Nanobody replacements against a Nocardioides nuclear transport factor 2 family protein

Target, the nuclear transport factor 2 family protein from Nocardioides: MAKSVAERHEIVERYLGLVASGTAAQIMELYAAEPTLEDPVGSAPRVGRAAVEEFYESIQDLETETTLREFHGSGDNAAAFAFDVVTKTGDLSVAVSAIEVMEFDDAGKITHMRAYWHADTDMTMS

Starting nanobody, numbered sequentially along the chain rather than by an antibody scheme: DVQLQESGGGLVQAGGSLRLSCAASGSIFSNYVLGWWRQAPGKEREFVARISDDGTTYLADSVKGRFTISIDSAENTLALQMNRLKPEDTAVYYCFAWNHKVYWGQGTQVTVSS

This is the structural model for those sequences.
Amino acid sequence: MAKSVAERHEIVERYLGLVASGTAAQIMELYAAEPTLEDPVGSAPRVGRAAVEEFYESIQDLETETTLREFHGSGDNAAAFAFDVVTKTGDLSVAVSAIEVMEFDDAGKITHMRAYWHADTDMTMS
Amino acid sequence: DVQLQESGGGLVQAGGSLRLSCAASGSIFSNYVLGWWRQAPGKEREFVARISDDGTTYLADSVKGRFTISIDSAENTLALQMNRLKPEDTAVYYCFAWNHKVYWGQGTQVTVSS
Repeated sequence: MAKSVAERHEIVERYLGLVASGTAAQIMELYAAEPTLEDPVGSAPRVGRAAVEEFYESIQDLETETTLREFHGSGDNAAAFAFDVVTKTGDLSVAVSAIEVMEFDDAGKITHMRAYWHADTDMTMS
Repeated sequence: DVQLQESGGGLVQAGGSLRLSCAASGSIFSNYVLGWWRQAPGKEREFVARISDDGTTYLADSVKGRFTISIDSAENTLALQMNRLKPEDTAVYYCFAWNHKVYWGQGTQVTVSS
């Protein structure tokens, strides 16, 4: 039985909270058995749990803040949302503003994640 | 596991040129934003230039028209061509690579004498 739009909204909020302060293992609990990830769209897709987990392992130790700016659920299985992520390494801060689309299975697990952003317009270093 | 190594620094007279190179481990050039920051003695590290994986470049205002950033496909290296150097360009230059996480090189000294 598909998750409601409100339930998908809660999953996205939990996802962003885990990106900010959680571990790759915790994030992977939100993912289905055979997920895909494109971040950003146009880069090589990551296919399967191992490849998706490697992405999150690469960022899990960063000092990170996330902000959900806008959320829209669609149909039985999808969401699109706008968010900001800021990471800090020493005195360098990198901010990315993105739109992300997720598809979910009936259990509410993420099956496909696609993030839309471009370094030229949506990334700032300071 | 990403390692960056700069080379090409040195002493040069004002008005001169230098070319910095940055070698990276593995095949990270196609999936990373690459670039250069610099730090003068007693100052904060400042942005110099970056190049995204589709080849689009961005340079700090203080170096526009004088510096060029590029990827050398034949040598698999990032380059910074620095022309019309000024004493205020004196700094340690750091290569960086970014794919959601930032990796830094150890830096190479550029000294521009008047």

All structures and changes in binding reported here were predicted, and none was measured.

1. With Ser52Thr introduced into the starting nanobody, binding was predicted to weaken. Ser52, in CDR2, had only grazed the target's Ala119 and Asp120. The mutant could not be placed reliably on the target, so the effect of the extra methyl group was unclear. The starting sequence remained the working design.

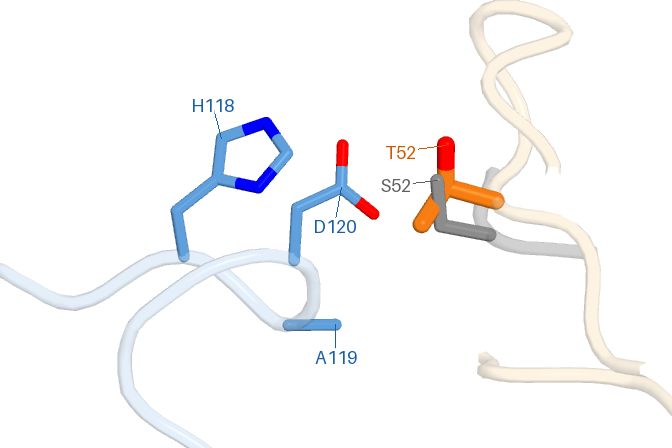
Ser52Thr near target His118, Ala119 and Asp120, with the old side chain gray, the new one orange and target residues blue. Here and below, any dashes link polar atoms that lie close in one sampled model; some don't hold up in repeat predictions, and the text doesn't count them.

2. The binder with Val33Arg + Asn99Ser was expected to bind far less avidly than the working design. Val33 in CDR1 had rested against the target's Met123, while Asn99 in CDR3 had no consistent partner. No dependable complex emerged. A long, charged arginine may suit a methionine surface poorly, but neither replacement was tested alone.

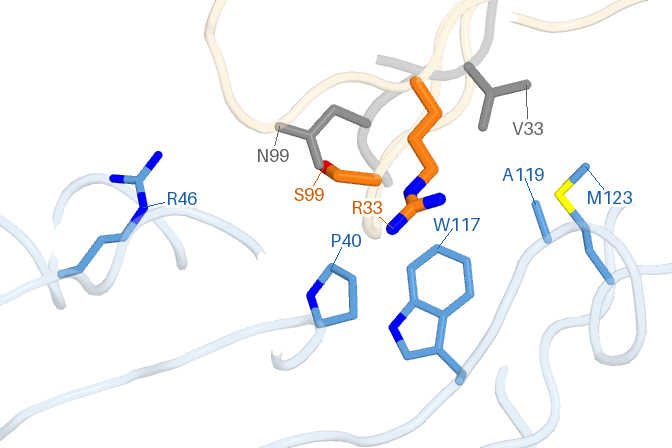
Val33Arg + Asn99Ser with target Pro40, Arg46, Trp117, Ala119 and Met123.

3. Ser52Lys + Phe96Trp was likely to be highly detrimental to binding. Ser52 had skimmed the target's Ala119 and Asp120, and Phe96 in CDR3 had lain against target Met125. Both replacements added bulk, so crowding was plausible, although the mutant's position was too uncertain to show it.

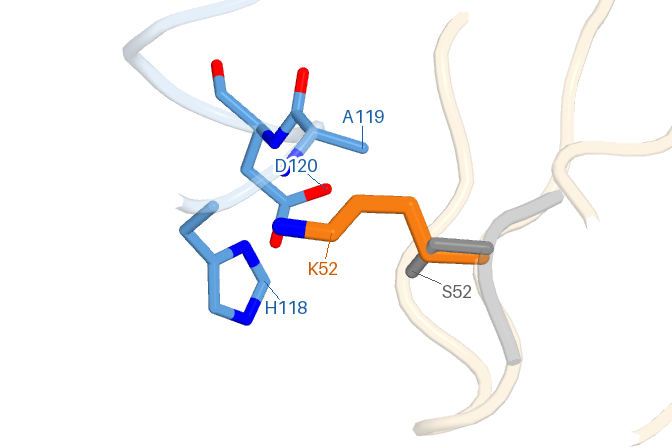
Ser52Lys in the mutant laid onto the earlier design's pose, with target His118, Ala119 and Asp120.

4. The Lys101Arg mutant performed better than the working design in the predictions. In CDR3, Lys101 had touched only the target's Leu62. Arginine kept that contact, formed a salt bridge with target Asp61 and hydrogen-bonded to the backbone of target Ser58. Its broad guanidinium group probably bridged partners that lysine's amine had not. The binder's His100 also gained packing and a hydrogen bond with target Asp39. This mutant became the working design.

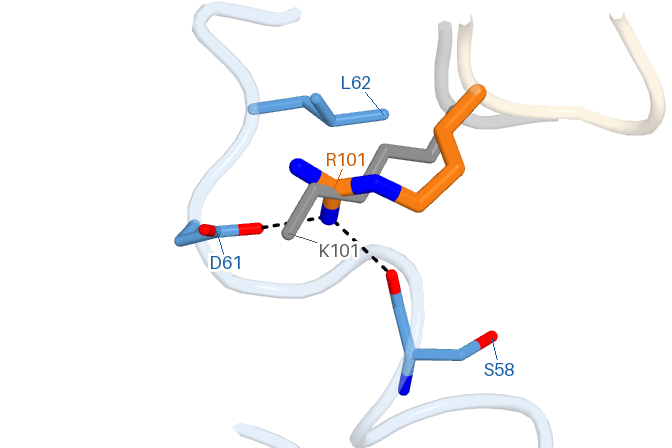
Lys101Arg with target Ser58, Asp61 and Leu62.

5. With Ser52Arg introduced, predicted binding weakened sharply. In the new working design, Ser52 hydrogen-bonded to the target's Asp120. Arginine might have been expected to pair with that acid, yet no reliable complex was found. The site may have lacked room for so long a side chain.

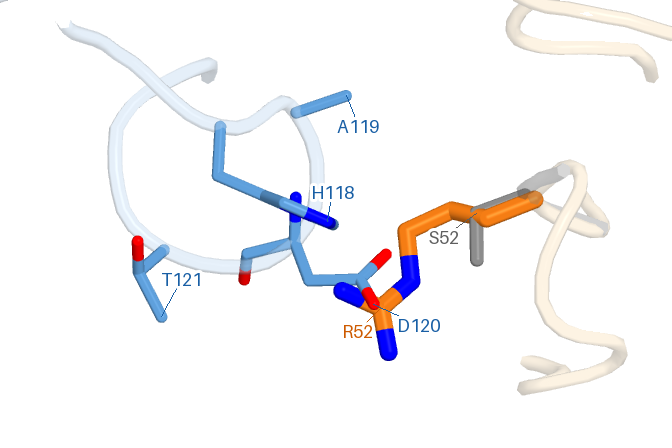
Ser52Arg laid onto the earlier design's pose, with target His118, Ala119, Asp120 and Thr121.

6. The binder with Ser52Arg + Thr56Pro was expected to bind much less avidly than the working design. Arg52 lost serine's hydrogen bond to the target's Asp120 and only brushed target Pro40 and Ala119. Pro56, also in CDR2, lay against Asp120 as threonine had. The binder's Tyr58 gained a hydrogen bond to that acid and its Asp54 no longer sat close to it, but its His100 lost the bond to target Asp39. Proline evidently did not rescue the arginine.

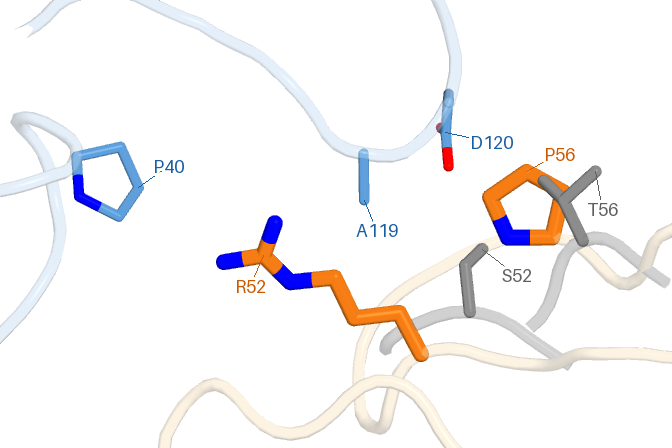
Ser52Arg + Thr56Pro with target Pro40, Ala119 and Asp120.

7. Arg101Asn was likely to be strongly detrimental to binding. Asparagine still reached the target's Leu62 and Ser58 backbone but, being neutral, could not form the salt bridge with target Asp61. The binder's His100 also lost hold of target Asp39. The backbone hydrogen bond apparently could not stand in for the charge pair.

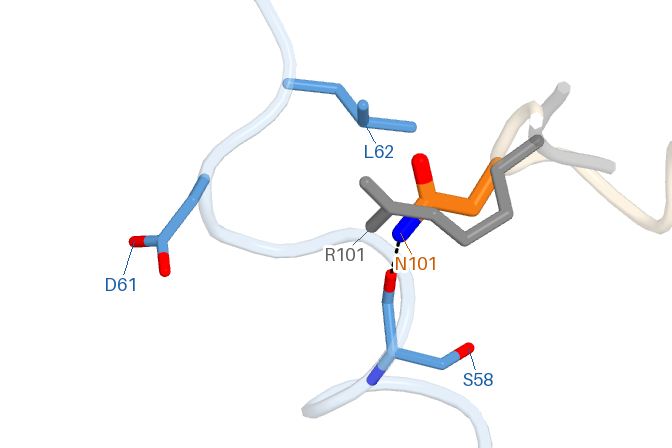
Arg101Asn with target Ser58, Asp61 and Leu62.

8. In the predictions, the Tyr58Thr mutant performed on par with the working design. Tyr58 in CDR2 had hydrogen-bonded to the backbone of the target's Asp120, whereas the shorter threonine found no lasting partner. Contacts from binder Trp98 to target Met125 and from binder Val102 to target Leu92 also lapsed. These interactions seemed dispensable, but the replacement offered no gain and was not kept.

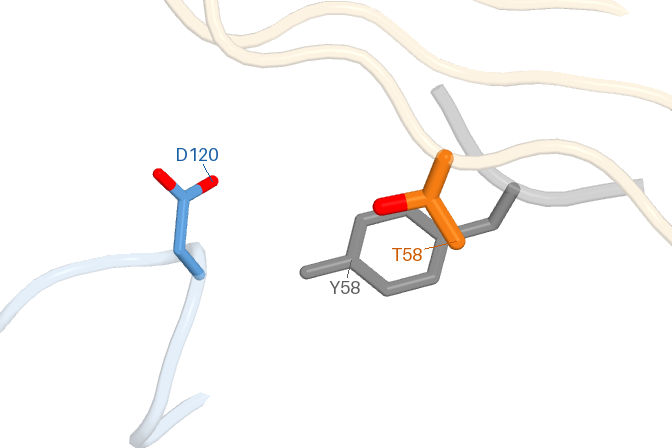
Tyr58Thr with target Asp120.

9. With Arg101Thr introduced, modelled binding weakened. Threonine retained the contact with the target's Leu62 but lost both the Asp61 salt bridge and the Ser58 backbone bond, again suggesting that reach and charge mattered. The contacts did not clearly explain why threonine cost less than asparagine.

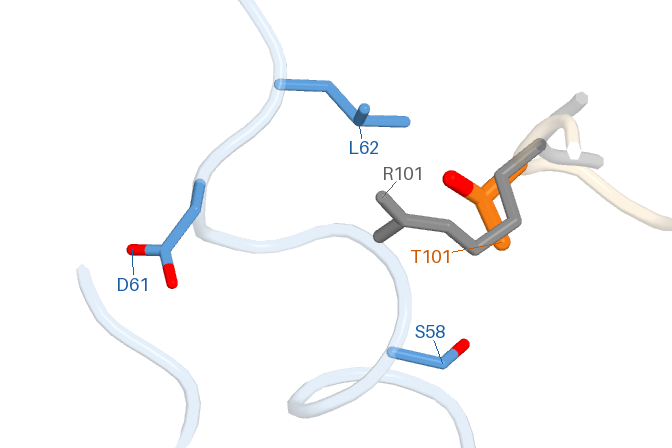
Arg101Thr with target Ser58, Asp61 and Leu62.

10. The binder with Ser52Lys + Thr56Ile was expected to bind far less avidly than the working design. Both original CDR2 residues had met the target's Asp120, Ser52 by hydrogen bonding and Thr56 by packing. The replacements removed their hydroxyls and added bulk beside that acid. The mutant's placement was uncertain, and the two effects could not be separated.

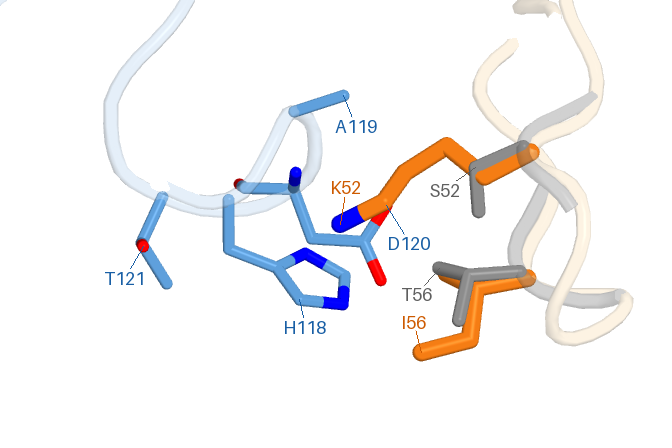
Ser52Lys + Thr56Ile laid onto the earlier design's pose, with target His118, Ala119, Asp120 and Thr121.

11. Ser52Lys alone was likely to be severely detrimental to binding. It removed the serine that bonded to the target's Asp120, and no trustworthy complex resulted. Lysine was thus sufficient for a large predicted loss. As with arginine, a complementary charge did not appear to make up for excess length.

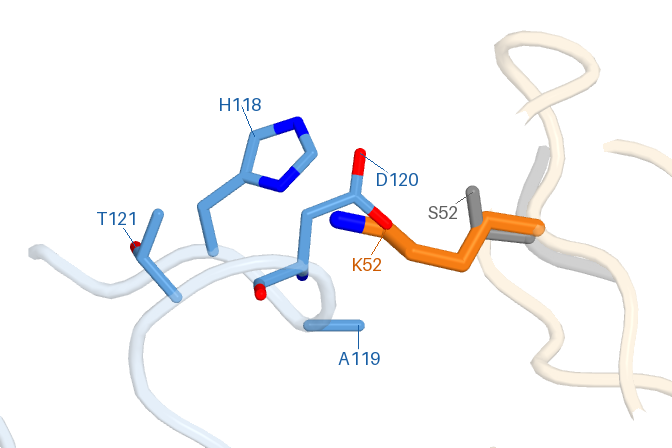
Ser52Lys laid onto the earlier design's pose, with target His118, Ala119, Asp120 and Thr121.

12. The Arg101Lys + Val102Glu mutant performed far worse than the working design in the predictions. It gave up the arginine that had engaged the target's Ser58, Asp61 and Leu62, and put an acid where CDR3's Val102 had nestled against target Thr89 and Leu92. Either replacement could have hurt, and the modelled complex was too uncertain to decide.

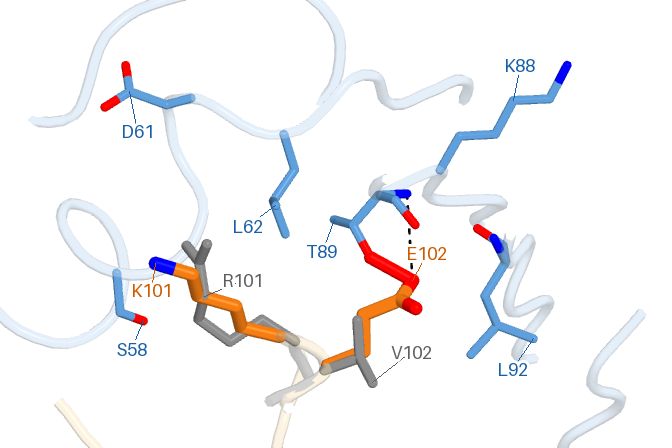
Arg101Lys + Val102Glu with target Ser58, Asp61, Leu62, Lys88, Thr89 and Leu92.

13. With Asp54Ser introduced, binding was predicted to improve. Asp54 in CDR2 had held its negative charge close to the target's Asp120. Serine hydrogen-bonded to that same residue, probably turning a repulsion into an attraction. The mutant, now carrying Ser54 and Arg101, became the working design.

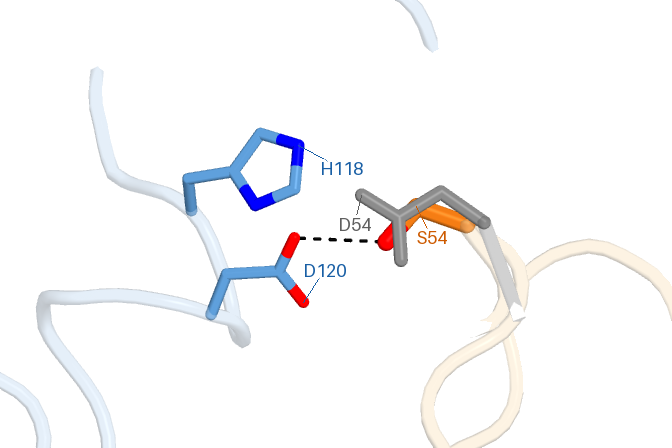
Asp54Ser with target His118 and Asp120.

14. The binder with Val33Phe + Arg101Lys was expected to bind much less avidly than the working design. Phe33 kept valine's contact with the target's Met123 and also reached target Ala119, but Lys101 lost the target's Ser58 and Asp61, retaining only Leu62. Binder His100 traded target Asp39 for Ile59, and binder Thr56 stopped leaning on target Asp120. Losing the arginine probably contributed, while phenylalanine's own effect remained unknown.

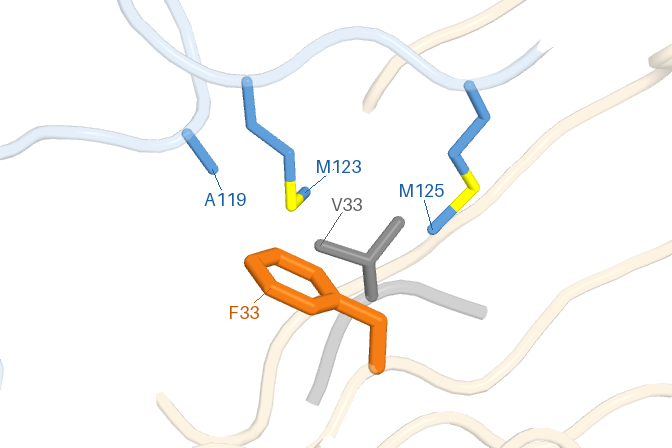
Val33Phe with target Ala119, Met123 and Met125.

15. Ser52Thr was likely to be neutral for binding in this working design. Threonine preserved the hydrogen bond to the target's Asp120 and added packing against it and Ala119. The same replacement had weakened predicted binding in the starting nanobody, so its tolerance seemed to depend on the intervening Lys101Arg, Asp54Ser or both. Serine was retained.

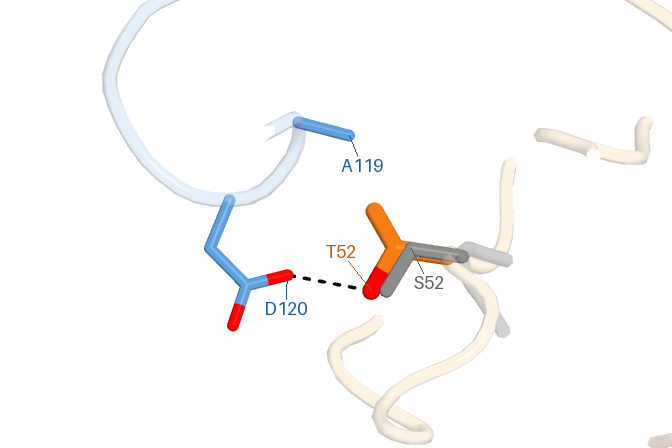
Ser52Thr with target Ala119 and Asp120.

16. The His100Tyr mutant performed worse than the working design in the predictions. His100 in CDR3 had hydrogen-bonded to the target's Asp39 and lain against Asp39, Phe55 and Trp117. Tyrosine kept the bond and the aromatic contacts, and also reached target Ile59 and the Asp39 backbone. Its packing against Asp39 lapsed, as did that of binder Val102 against target Thr89. These exchanges gave no obvious reason for the decline.

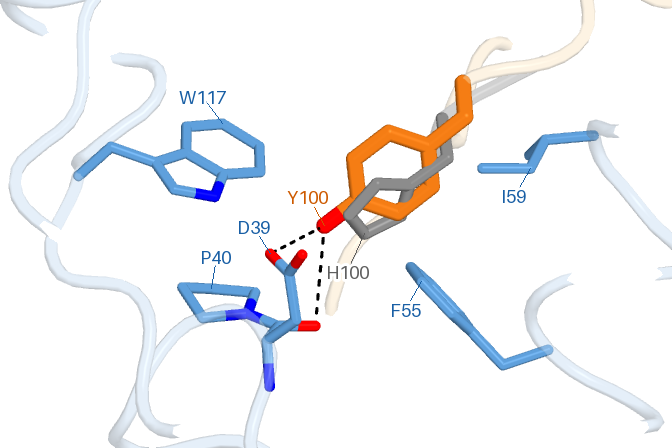
His100Tyr with target Asp39, Pro40, Phe55, Ile59 and Trp117.

17. With Asn31Phe + Val102Leu introduced, binding was predicted to improve. In CDR1, Asn31 had grazed the target's Ser43, and Phe31 found no regular partner. Leu102 exchanged valine's contacts with target Thr89 and Leu92 for one with Met125. Binder Tyr32 settled against target Pro40 and Trp117, and binder Arg50 bonded to the target's Ala119 backbone, while binder Trp98 lost target Met125 and binder His100 lost target Asp39. The gain may have come from this resettling, and neither replacement could be credited alone. Both were kept.

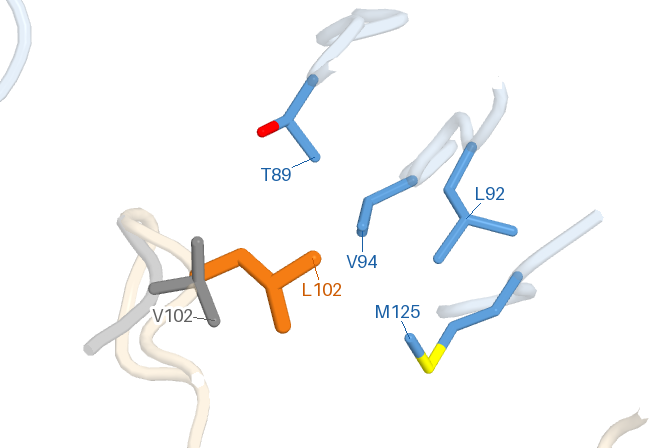
Val102Leu with target Thr89, Leu92, Val94 and Met125.

The best design overall carried Asn31Phe + Asp54Ser + Lys101Arg + Val102Leu. Its interface was modelled with confidence, and it was predicted to bind far better than the starting nanobody.

Final sequence: DVQLQESGGGLVQAGGSLRLSCAASGSIFSFYVLGWWRQAPGKEREFVARISDSGTTYLADSVKGRFTISIDSAENTLALQMNRLKPEDTAVYYCFAWNHRLYWGQGTQVTVSS

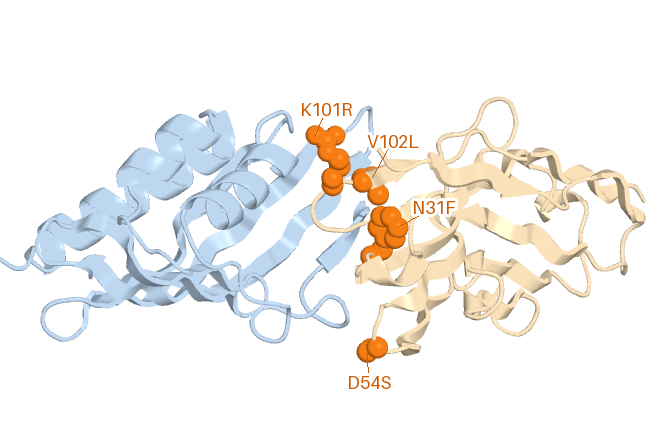
The final complex, with the target pale blue, the binder pale orange and side chains that differ from the start as orange spheres.

The predictions favored a nonpolar core against the target's strands. Binder Trp98 covered target Val94, Val96, Trp117 and Met123, and binder Val33 also met Met123. The binder's Trp37, Phe96, Leu102 and Trp104 together covered target Leu92 and Met125. Nearby, binder Tyr32 and His100 flanked target Trp117, with histidine preferred to tyrosine at 100. Most of these residues were never varied alone, so their importance was inferred from contacts.

Around that core, the predictions favored different partners for two target acids. Asp61 was best met by arginine at binder position 101, which also reached target Ser58 and Leu62, rather than by lysine, asparagine or threonine. Asp120 suited small hydroxyl side chains at binder positions 52, 54 and 56, with binder Arg50 bonding to the nearby target backbone. The choices to avoid were an acid at 54 and lysine or arginine at 52, where opposite charge alone did not make a good partner.